# Mutations in an antibody Fv against a DUF1508 domain-containing protein

The target was a DUF1508 domain-containing protein from Comamonadaceae.

Target sequence: MTQPIELLVVEPAPGSFVWRLLLTDDQGGNARVLRMAPDPADSYEEALASGQAALHSEIRRHAAPAS

Starting Fv, numbered sequentially along each chain: VH: EVQLQESGPSLVKPSQTLSLTCSVTGDSISNRRVNWIRKFPGNKLEYMGYISSLGDTGYNPSLESRISITRDTSKNQYYLQLNSVTTEDTATYFCARYDYDDDGEYWGQGTTLTVSS VL: QAVVTQESALTTSPGETVTLTCRSSTGAITDDHLVNWVQEKPDHLFTGLIGGISSRNPGVPARFSGSLIGDKAALTITGAQTEDEAIYFCALFYDGVHVFGGGTKLTVL

A model of the two together, with the target as the first chain:
Amino acid sequence: MTQPIELLVVEPAPGSFVWRLLLTDDQGGNARVLRMAPDPADSYEEALASGQAALHSEIRRHAAPAS
Amino acid sequence: EVQLQESGPSLVKPSQTLSLTCSVTGDSISNRRVNWIRKFPGNKLEYMGYISSLGDTGYNPSLESRISITRDTSKNQYYLQLNSVTTEDTATYFCARYDYDDDGEYWGQGTTLTVSS
Amino acid sequence: QAVVTQESALTTSPGETVTLTCRSSTGAITDDHLVNWVQEKPDHLFTGLIGGISSRNPGVPARFSGSLIGDKAALTITGAQTEDEAIYFCALFYDGVHVFGGGTKLTVL
Repeated sequence: MTQPIELLVVEPAPGSFVWRLLLTDDQGGNARVLRMAPDPADSYEEALASGQAALHSEIRRHAAPAS
Repeated sequence: EVQLQESGPSLVKPSQTLSLTCSVTGDSISNRRVNWIRKFPGNKLEYMGYISSLGDTGYNPSLESRISITRDTSKNQYYLQLNSVTTEDTATYFCARYDYDDDGEYWGQGTTLTVSS
Repeated sequence: QAVVTQESALTTSPGETVTLTCRSSTGAITDDHLVNWVQEKPDHLFTGLIGGISSRNPGVPARFSGSLIGDKAALTITGAQTEDEAIYFCALFYDGVHVFGGGTKLTVL
């Protein structure tokens, strides 16, 4: 069972950047937002760094196979 | 572990300038956005504005002509200045921020200001 | 200017499920509105509950959940407890700033 998690950064208002973690199914179907930033970051790079930390946290939570 | 603490005068006269401080312990403010919020008597909250990690600000349009948010990263403090206050500015003032480490939003305890003649 | 609307008051009982709603005057609430929910208890004790529509803040009990339902955002308390008696605010992000709703006073009897 594979649940890829993708990181996306969007800019919903000028100068305000928000990361989203998207969970897609095994067939590459419609993505669902697993988590997102509750408050904007001030640059794309800052949002990406914050989102990468969140992504690594979610990957660790899902890393163990069913064993 | 990150704590925010608001401080300032408890009483200010109409037409004066309110100056408040938000002191942060347990983390650096140099790469953080902070938000200022106030609660009026009753149940109303008003978002006042933010200062970004780059020093840029965004203000509630209702306050834009009177508000200034600044910071001093060497003191790990933020400052709120509100000019030309009236009794309508009587409220409890809070600073709040998002914590990258645990994805929580954290508020200070608030500081209460009364504007009275 | 956007207006965020919440029920002014709701009453529930211990063990019941209650849903608080949050509505935007600008239309349907989306991911870009960055829905946040905060709880206020006596002595101006504000606790973040839900951020980014559905993510519980650290230490928040599992009975609290956030979602989008139709055009609104919702905070659901499944199995309300007497300590959940509080005022609940939602906040929506517009044009670089947040806008709070008027708050819902939840009474648990």

All structures and effects on binding were predicted computationally, and none was measured.

## Round 1: heavy-chain S53→R + Y100→N + light-chain D95→I

Heavy-chain S53→R + Y100→N + light-chain D95→I left the prediction about level, so the starting design was retained. R53 formed a salt bridge with target E46, replacing the serine's hydrogen bonds to target D42 and E46. N100 lost the tyrosine's contact with target S50, and light-chain position 95 stayed at the fringe of target A13.

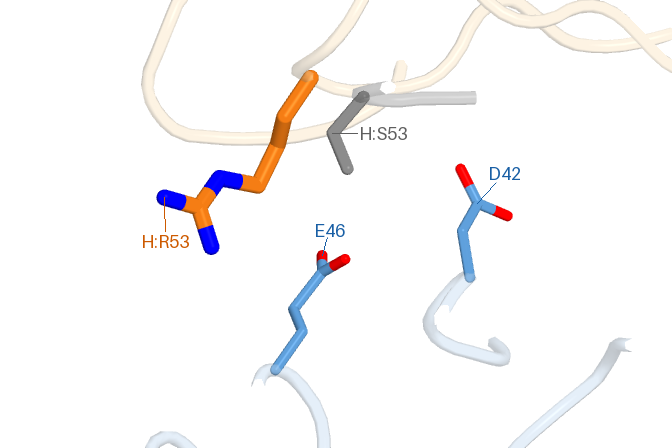
Heavy-chain S53→R beside target D42 and E46, with the old side chain gray, the new one orange and target residues blue. The close-ups each come from a single predicted structure, whose polar contacts are dashed; only those that persist from model to model count as bonds in the text.

## Round 2: heavy-chain L54→Y + light-chain L34→I

Heavy-chain L54→Y + light-chain L34→I came out ahead in the prediction and was carried forward. L54 had only grazed target D42, whereas the larger tyrosine lay against D42 and S43. The β-branched I34 kept target V18 and exchanged P40 for M36 and P38, suggesting a closer fit to this hydrophobic patch. Among other adjustments, heavy-chain R32 gained a salt bridge with target E46. Either mutation could have supplied the benefit.

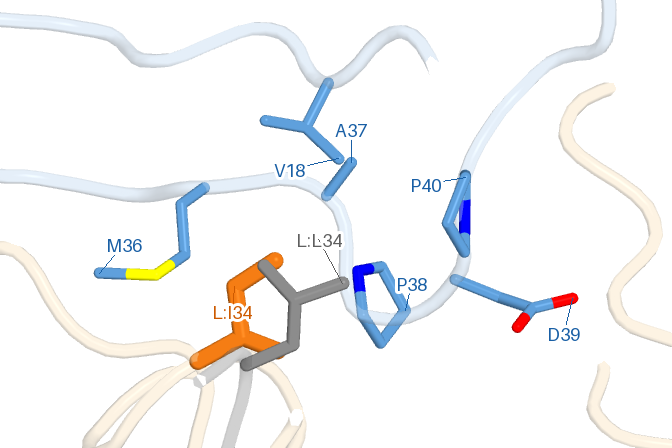
Light-chain L34→I with target V18, M36, P38 and P40.

## Round 3: heavy-chain S52→N + light-chain H98→R

The predicted effect of heavy-chain S52→N + light-chain H98→R was negative, and the pair was dropped. N52 rested against target D42 as the serine had. R98 replaced a hydrogen bond to target D39 with a salt bridge and reached the P38 backbone. Meanwhile, heavy-chain N35 lost its hydrogen bond to target D39 and light-chain I34 left target M36, losses that may have outweighed the gains.

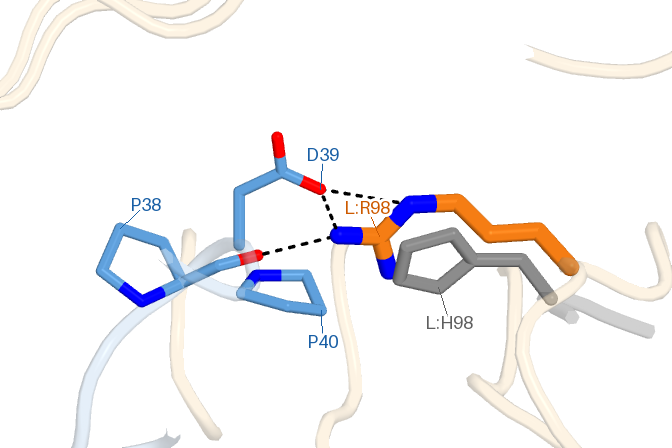
Light-chain H98→R with target P38, D39 and P40.

## Round 4: heavy-chain R33→G

Heavy-chain R33→G was predicted to be severely harmful and was discarded. The arginine had formed a salt bridge with target D42, lain against P40, and hydrogen-bonded to S16 and the backbones of G15 and P40. With glycine, the Fv could not be placed reliably on the target. The long, charged side chain probably anchored the complex by joining two target loops.

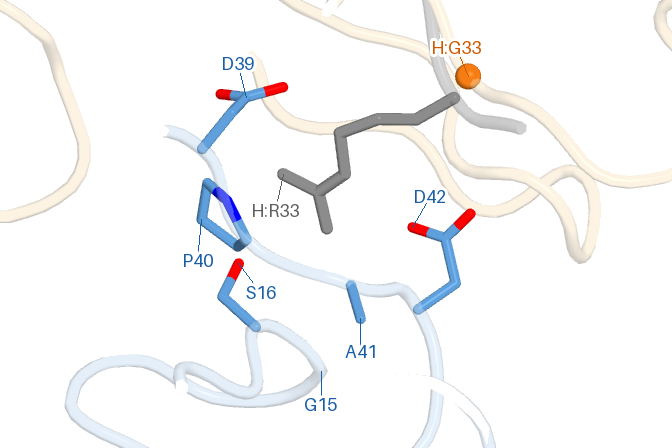
Heavy-chain R33→G, superimposed on the earlier design's pose, with target G15, S16, P40 and D42.

## Round 5: heavy-chain R33→Y + Y100→E + light-chain I53→L

Heavy-chain R33→Y + Y100→E + light-chain I53→L was far inferior by the score and was not kept. No dependable binding geometry emerged. Previously, Y100 had touched target A41 and S50 and bonded to the D39 and A41 backbones, while I53 had met target M36. Removing the R33 charge and adding a glutamate near an acidic loop plausibly spoiled the charge match.

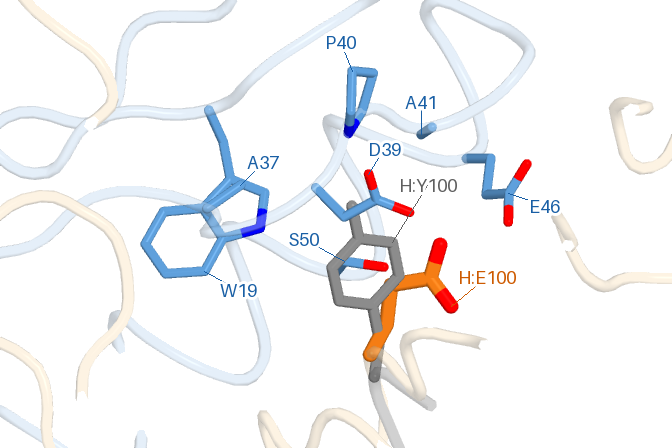
Heavy-chain Y100→E, superimposed on the earlier design's pose, with target D39, A41, E46 and S50.

## Round 6: light-chain S55→Y

Light-chain S55→Y was predicted to be helpful and joined the best design so far. Serine had simply touched target R35. Tyrosine preserved that contact and added a hydrogen bond to the same residue. Its ring offers a broad surface for an arginine and carries a hydroxyl farther out, which likely explained the benefit of this single mutation.

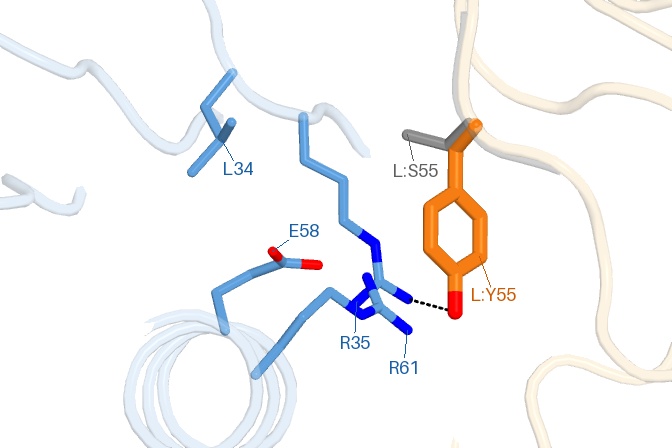
Light-chain S55→Y with target L34, R35, E58 and R61.

## Round 7: heavy-chain I29→V + G58→Y + light-chain I34→L

With heavy-chain I29→V + G58→Y + light-chain I34→L, the design came out behind in the prediction and was set aside. Neither heavy-chain position engaged the target consistently, before or after. The restored leucine gave up target M36 and P38 for P40, and light-chain N36 also stopped packing against P38. This hinted at a preference for isoleucine, although indirect heavy-chain effects remained possible.

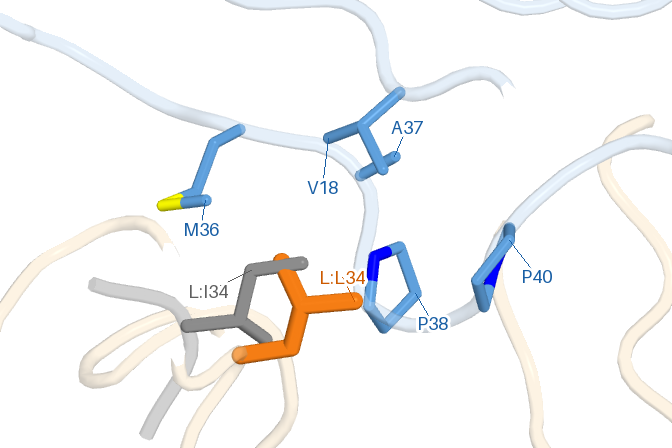
Light-chain I34→L with target V18, M36, P38 and P40.

## Round 8: heavy-chain N35→D + light-chain D32→A

Heavy-chain N35→D + light-chain D32→A was inferior by the score and was rejected. The asparagine's hydrogen bond to target D39 gave way to two negative charges in close proximity. The alanine lost both the salt bridge and the backbone hydrogen bond that D32 had made with target R20. Both changes looked electrostatically unfavorable, but their costs could not be separated.

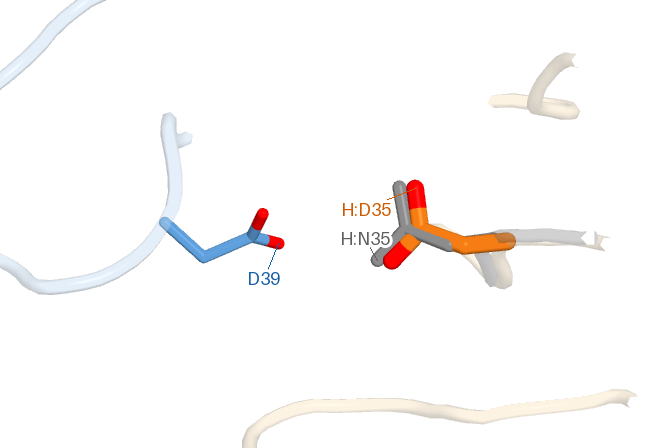
Heavy-chain N35→D with target D39.

## Round 9: heavy-chain S52→N + D103→G + light-chain I34→L

Heavy-chain S52→N + D103→G + light-chain I34→L had a negative predicted effect and was not adopted. N52 added a hydrogen bond to target D42, but G103 lost the salt bridge with target R35, and L34 retained only target V18. Heavy-chain R33 also released target G15 and S16. The new bond apparently could not offset these scattered losses.

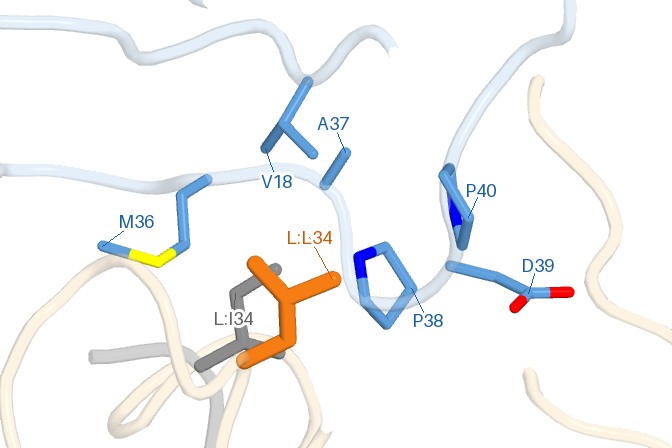
Light-chain I34→L beside target V18, M36 and P38.

## Round 10: heavy-chain Y98→G + Y100→W

Heavy-chain Y98→G + Y100→W was predicted to be harmful, so both tyrosines stayed. Tryptophan maintained the contact with target S50, whereas glycine had nothing to replace the ring that had covered target P38. Aromatic rings pack well against proline, making that loss the likelier cause, though neither mutation was tested alone.

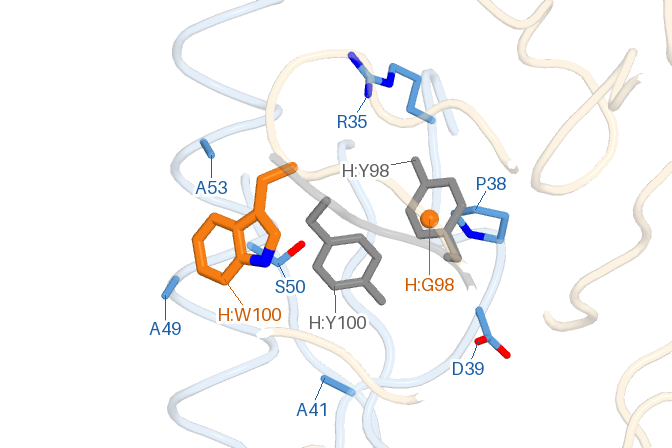
Heavy-chain Y98→G + Y100→W with target P38, D39, A41 and S50.

## Round 11: light-chain G51→P + H98→L

Light-chain G51→P + H98→L fell far behind in the prediction and was abandoned. Leucine could not reproduce the histidine's hydrogen bond to target D39. The framework proline pressed against target P38, while light-chain I34 lost that residue and light-chain I53 lost target M36. Depriving the aspartate of a polar partner and stiffening the binder's backbone may both have contributed.

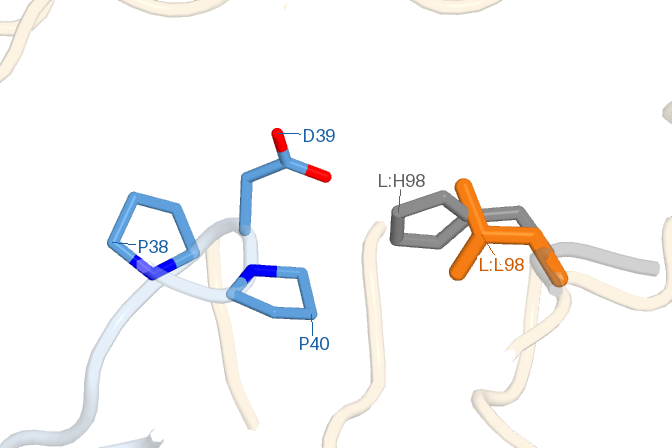
Light-chain H98→L with target P38, D39 and P40.

## Round 12: heavy-chain N35→G + light-chain I34→V + N36→W

The predicted effect of heavy-chain N35→G + light-chain I34→V + N36→W was strongly negative, and none was retained. The Fv's placement became uncertain, leaving only the former contacts to interpret. The asparagines had hydrogen-bonded to target D39 and the P38 backbone, and I34 had covered the adjoining hydrophobic patch. Tryptophan may have crowded this region while the smaller residues left gaps.

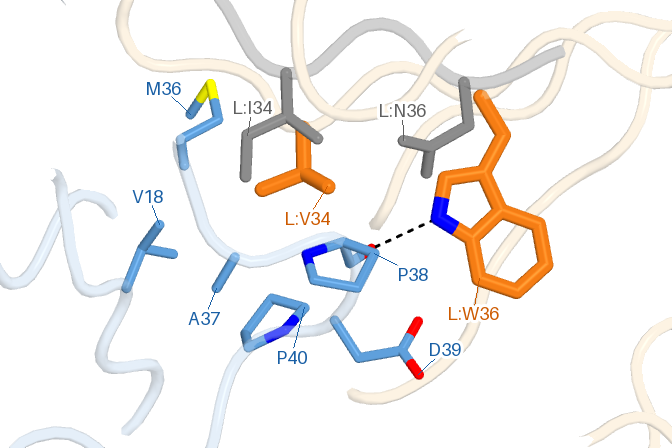
Light-chain I34→V + N36→W with target V18, M36, P38 and D39.

## Round 13: light-chain H98→R

Alone, light-chain H98→R was predicted to be harmless but offered no clear gain, so histidine remained. Its hydrogen bond to target D39 became a salt bridge, and light-chain D31 gained a backbone hydrogen bond to target R20. Either side chain seemed to suit the aspartate. The decline in round 3 may therefore have reflected heavy-chain S52→N or the combination, although that design also lacked light-chain Y55.

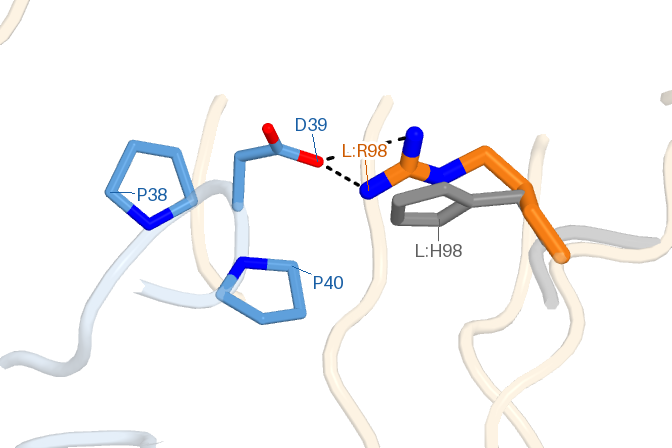
Light-chain H98→R beside target P38, D39 and P40.

## Round 14: heavy-chain R32→F

Heavy-chain R32→F was inferior to the best design so far by the score and was dropped. Arginine had only skimmed target D42 and E46, and phenylalanine skimmed D42, so direct contacts explained little. The positive charge may have provided longer-range attraction to this acidic surface.

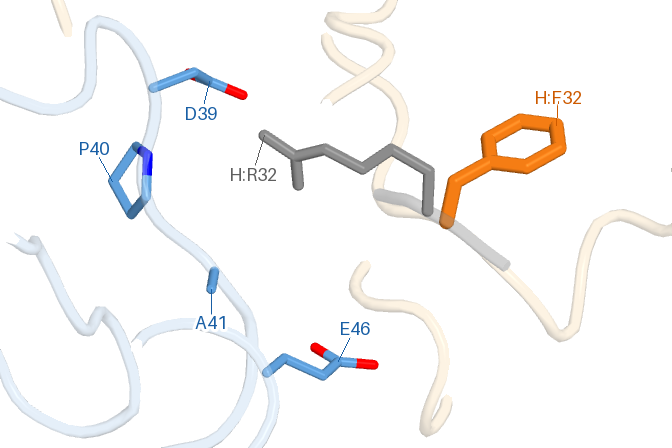
Heavy-chain R32→F with target D39, P40, A41 and E46.

## Round 15: heavy-chain R33→K + S53→H + Y98→L

Heavy-chain R33→K + S53→H + Y98→L came out behind in the prediction and was discarded. The Fv shifted on the target. K33 paired with target D39 instead of D42 and lacked the bonds to G15 and S16. H53 moved from target D42 to E46, and L98 from target P38 to D39. Heavy-chain D103 lost its salt bridge with target R35, while heavy-chain D56 approached the like-charged target D42. Keeping a positive charge at position 33 seemed insufficient in this combination.

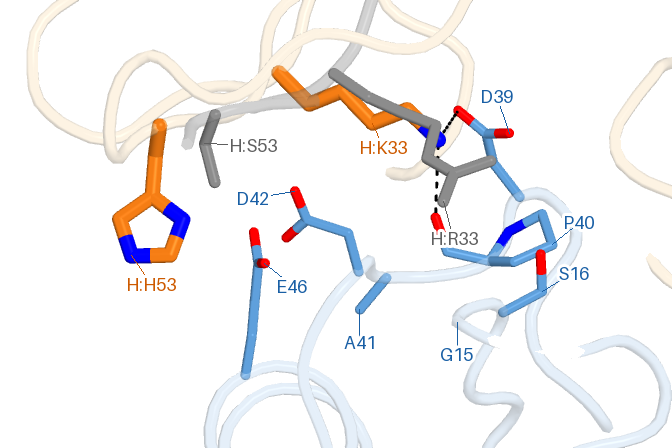
Heavy-chain R33→K + S53→H with target G15, S16, D39, D42 and E46.

## Round 16: heavy-chain G58→Y + light-chain I53→T + H98→R

Heavy-chain G58→Y + light-chain I53→T + H98→R was superior by the score and was adopted. R98 again formed a salt bridge with target D39, T53 largely withdrew from target M36, and Y58 made no lasting contact. Packing against target P38 passed from light-chain N36 to heavy-chain D103. Because H98→R had been neutral alone, the gain presumably involved one or both other mutations, but the contacts did not show how.

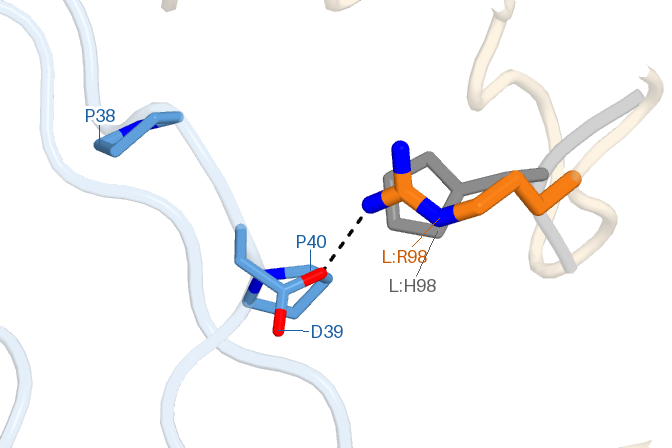
Light-chain H98→R facing target P38, D39 and P40.

## The final design

The round 16 design was the best overall and was far superior to the start by the score, with a moderately confident predicted interface. It carried heavy-chain L54→Y + G58→Y and light-chain L34→I + I53→T + S55→Y + H98→R.

Final sequence: VH: EVQLQESGPSLVKPSQTLSLTCSVTGDSISNRRVNWIRKFPGNKLEYMGYISSYGDTYYNPSLESRISITRDTSKNQYYLQLNSVTTEDTATYFCARYDYDDDGEYWGQGTTLTVSS VL: QAVVTQESALTTSPGETVTLTCRSSTGAITDDHIVNWVQEKPDHLFTGLIGGTSYRNPGVPARFSGSLIGDKAALTITGAQTEDEAIYFCALFYDGVRVFGGGTKLTVL

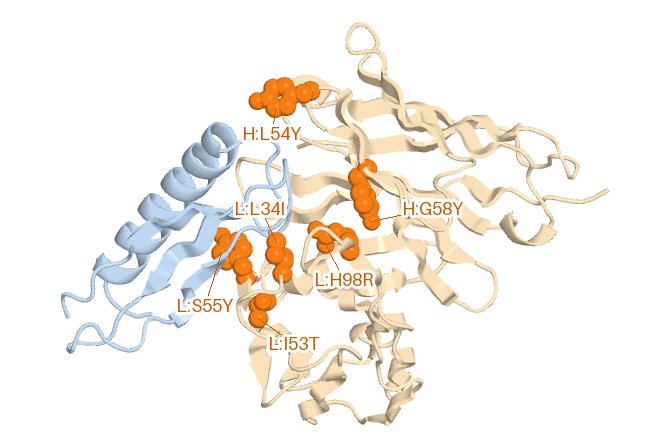
The final complex, with the target pale blue, the binder pale orange and side chains that differ from the start as orange spheres.

## What the predictions favored

Opposite target D39, D42 and E46, the predictions favored positive charges and hydrogen-bond donors. Single mutations supported arginine at heavy-chain 32 and especially 33. Target D39 was suited by histidine or arginine at light-chain 98, and target D42 was flanked by heavy-chain S52, S53 and Y54.

Target R20 and R35 were matched by acidic partners, light-chain D32 and heavy-chain D103. Tyrosine at light-chain 55, also facing R35, gave the only predicted gain traceable to a single mutation. Around target V18, M36 and P38, the favored designs combined a branched aliphatic residue (light-chain I34), a small hydrogen-bond donor (light-chain N36) and an aromatic ring (heavy-chain Y98).

Mostly through combined mutations, the predictions argued against acidic or nonpolar replacements for the partners of target D39, bulky or rigid residues at light-chain 36 and 51, and glycine in place of side chains that gripped the target.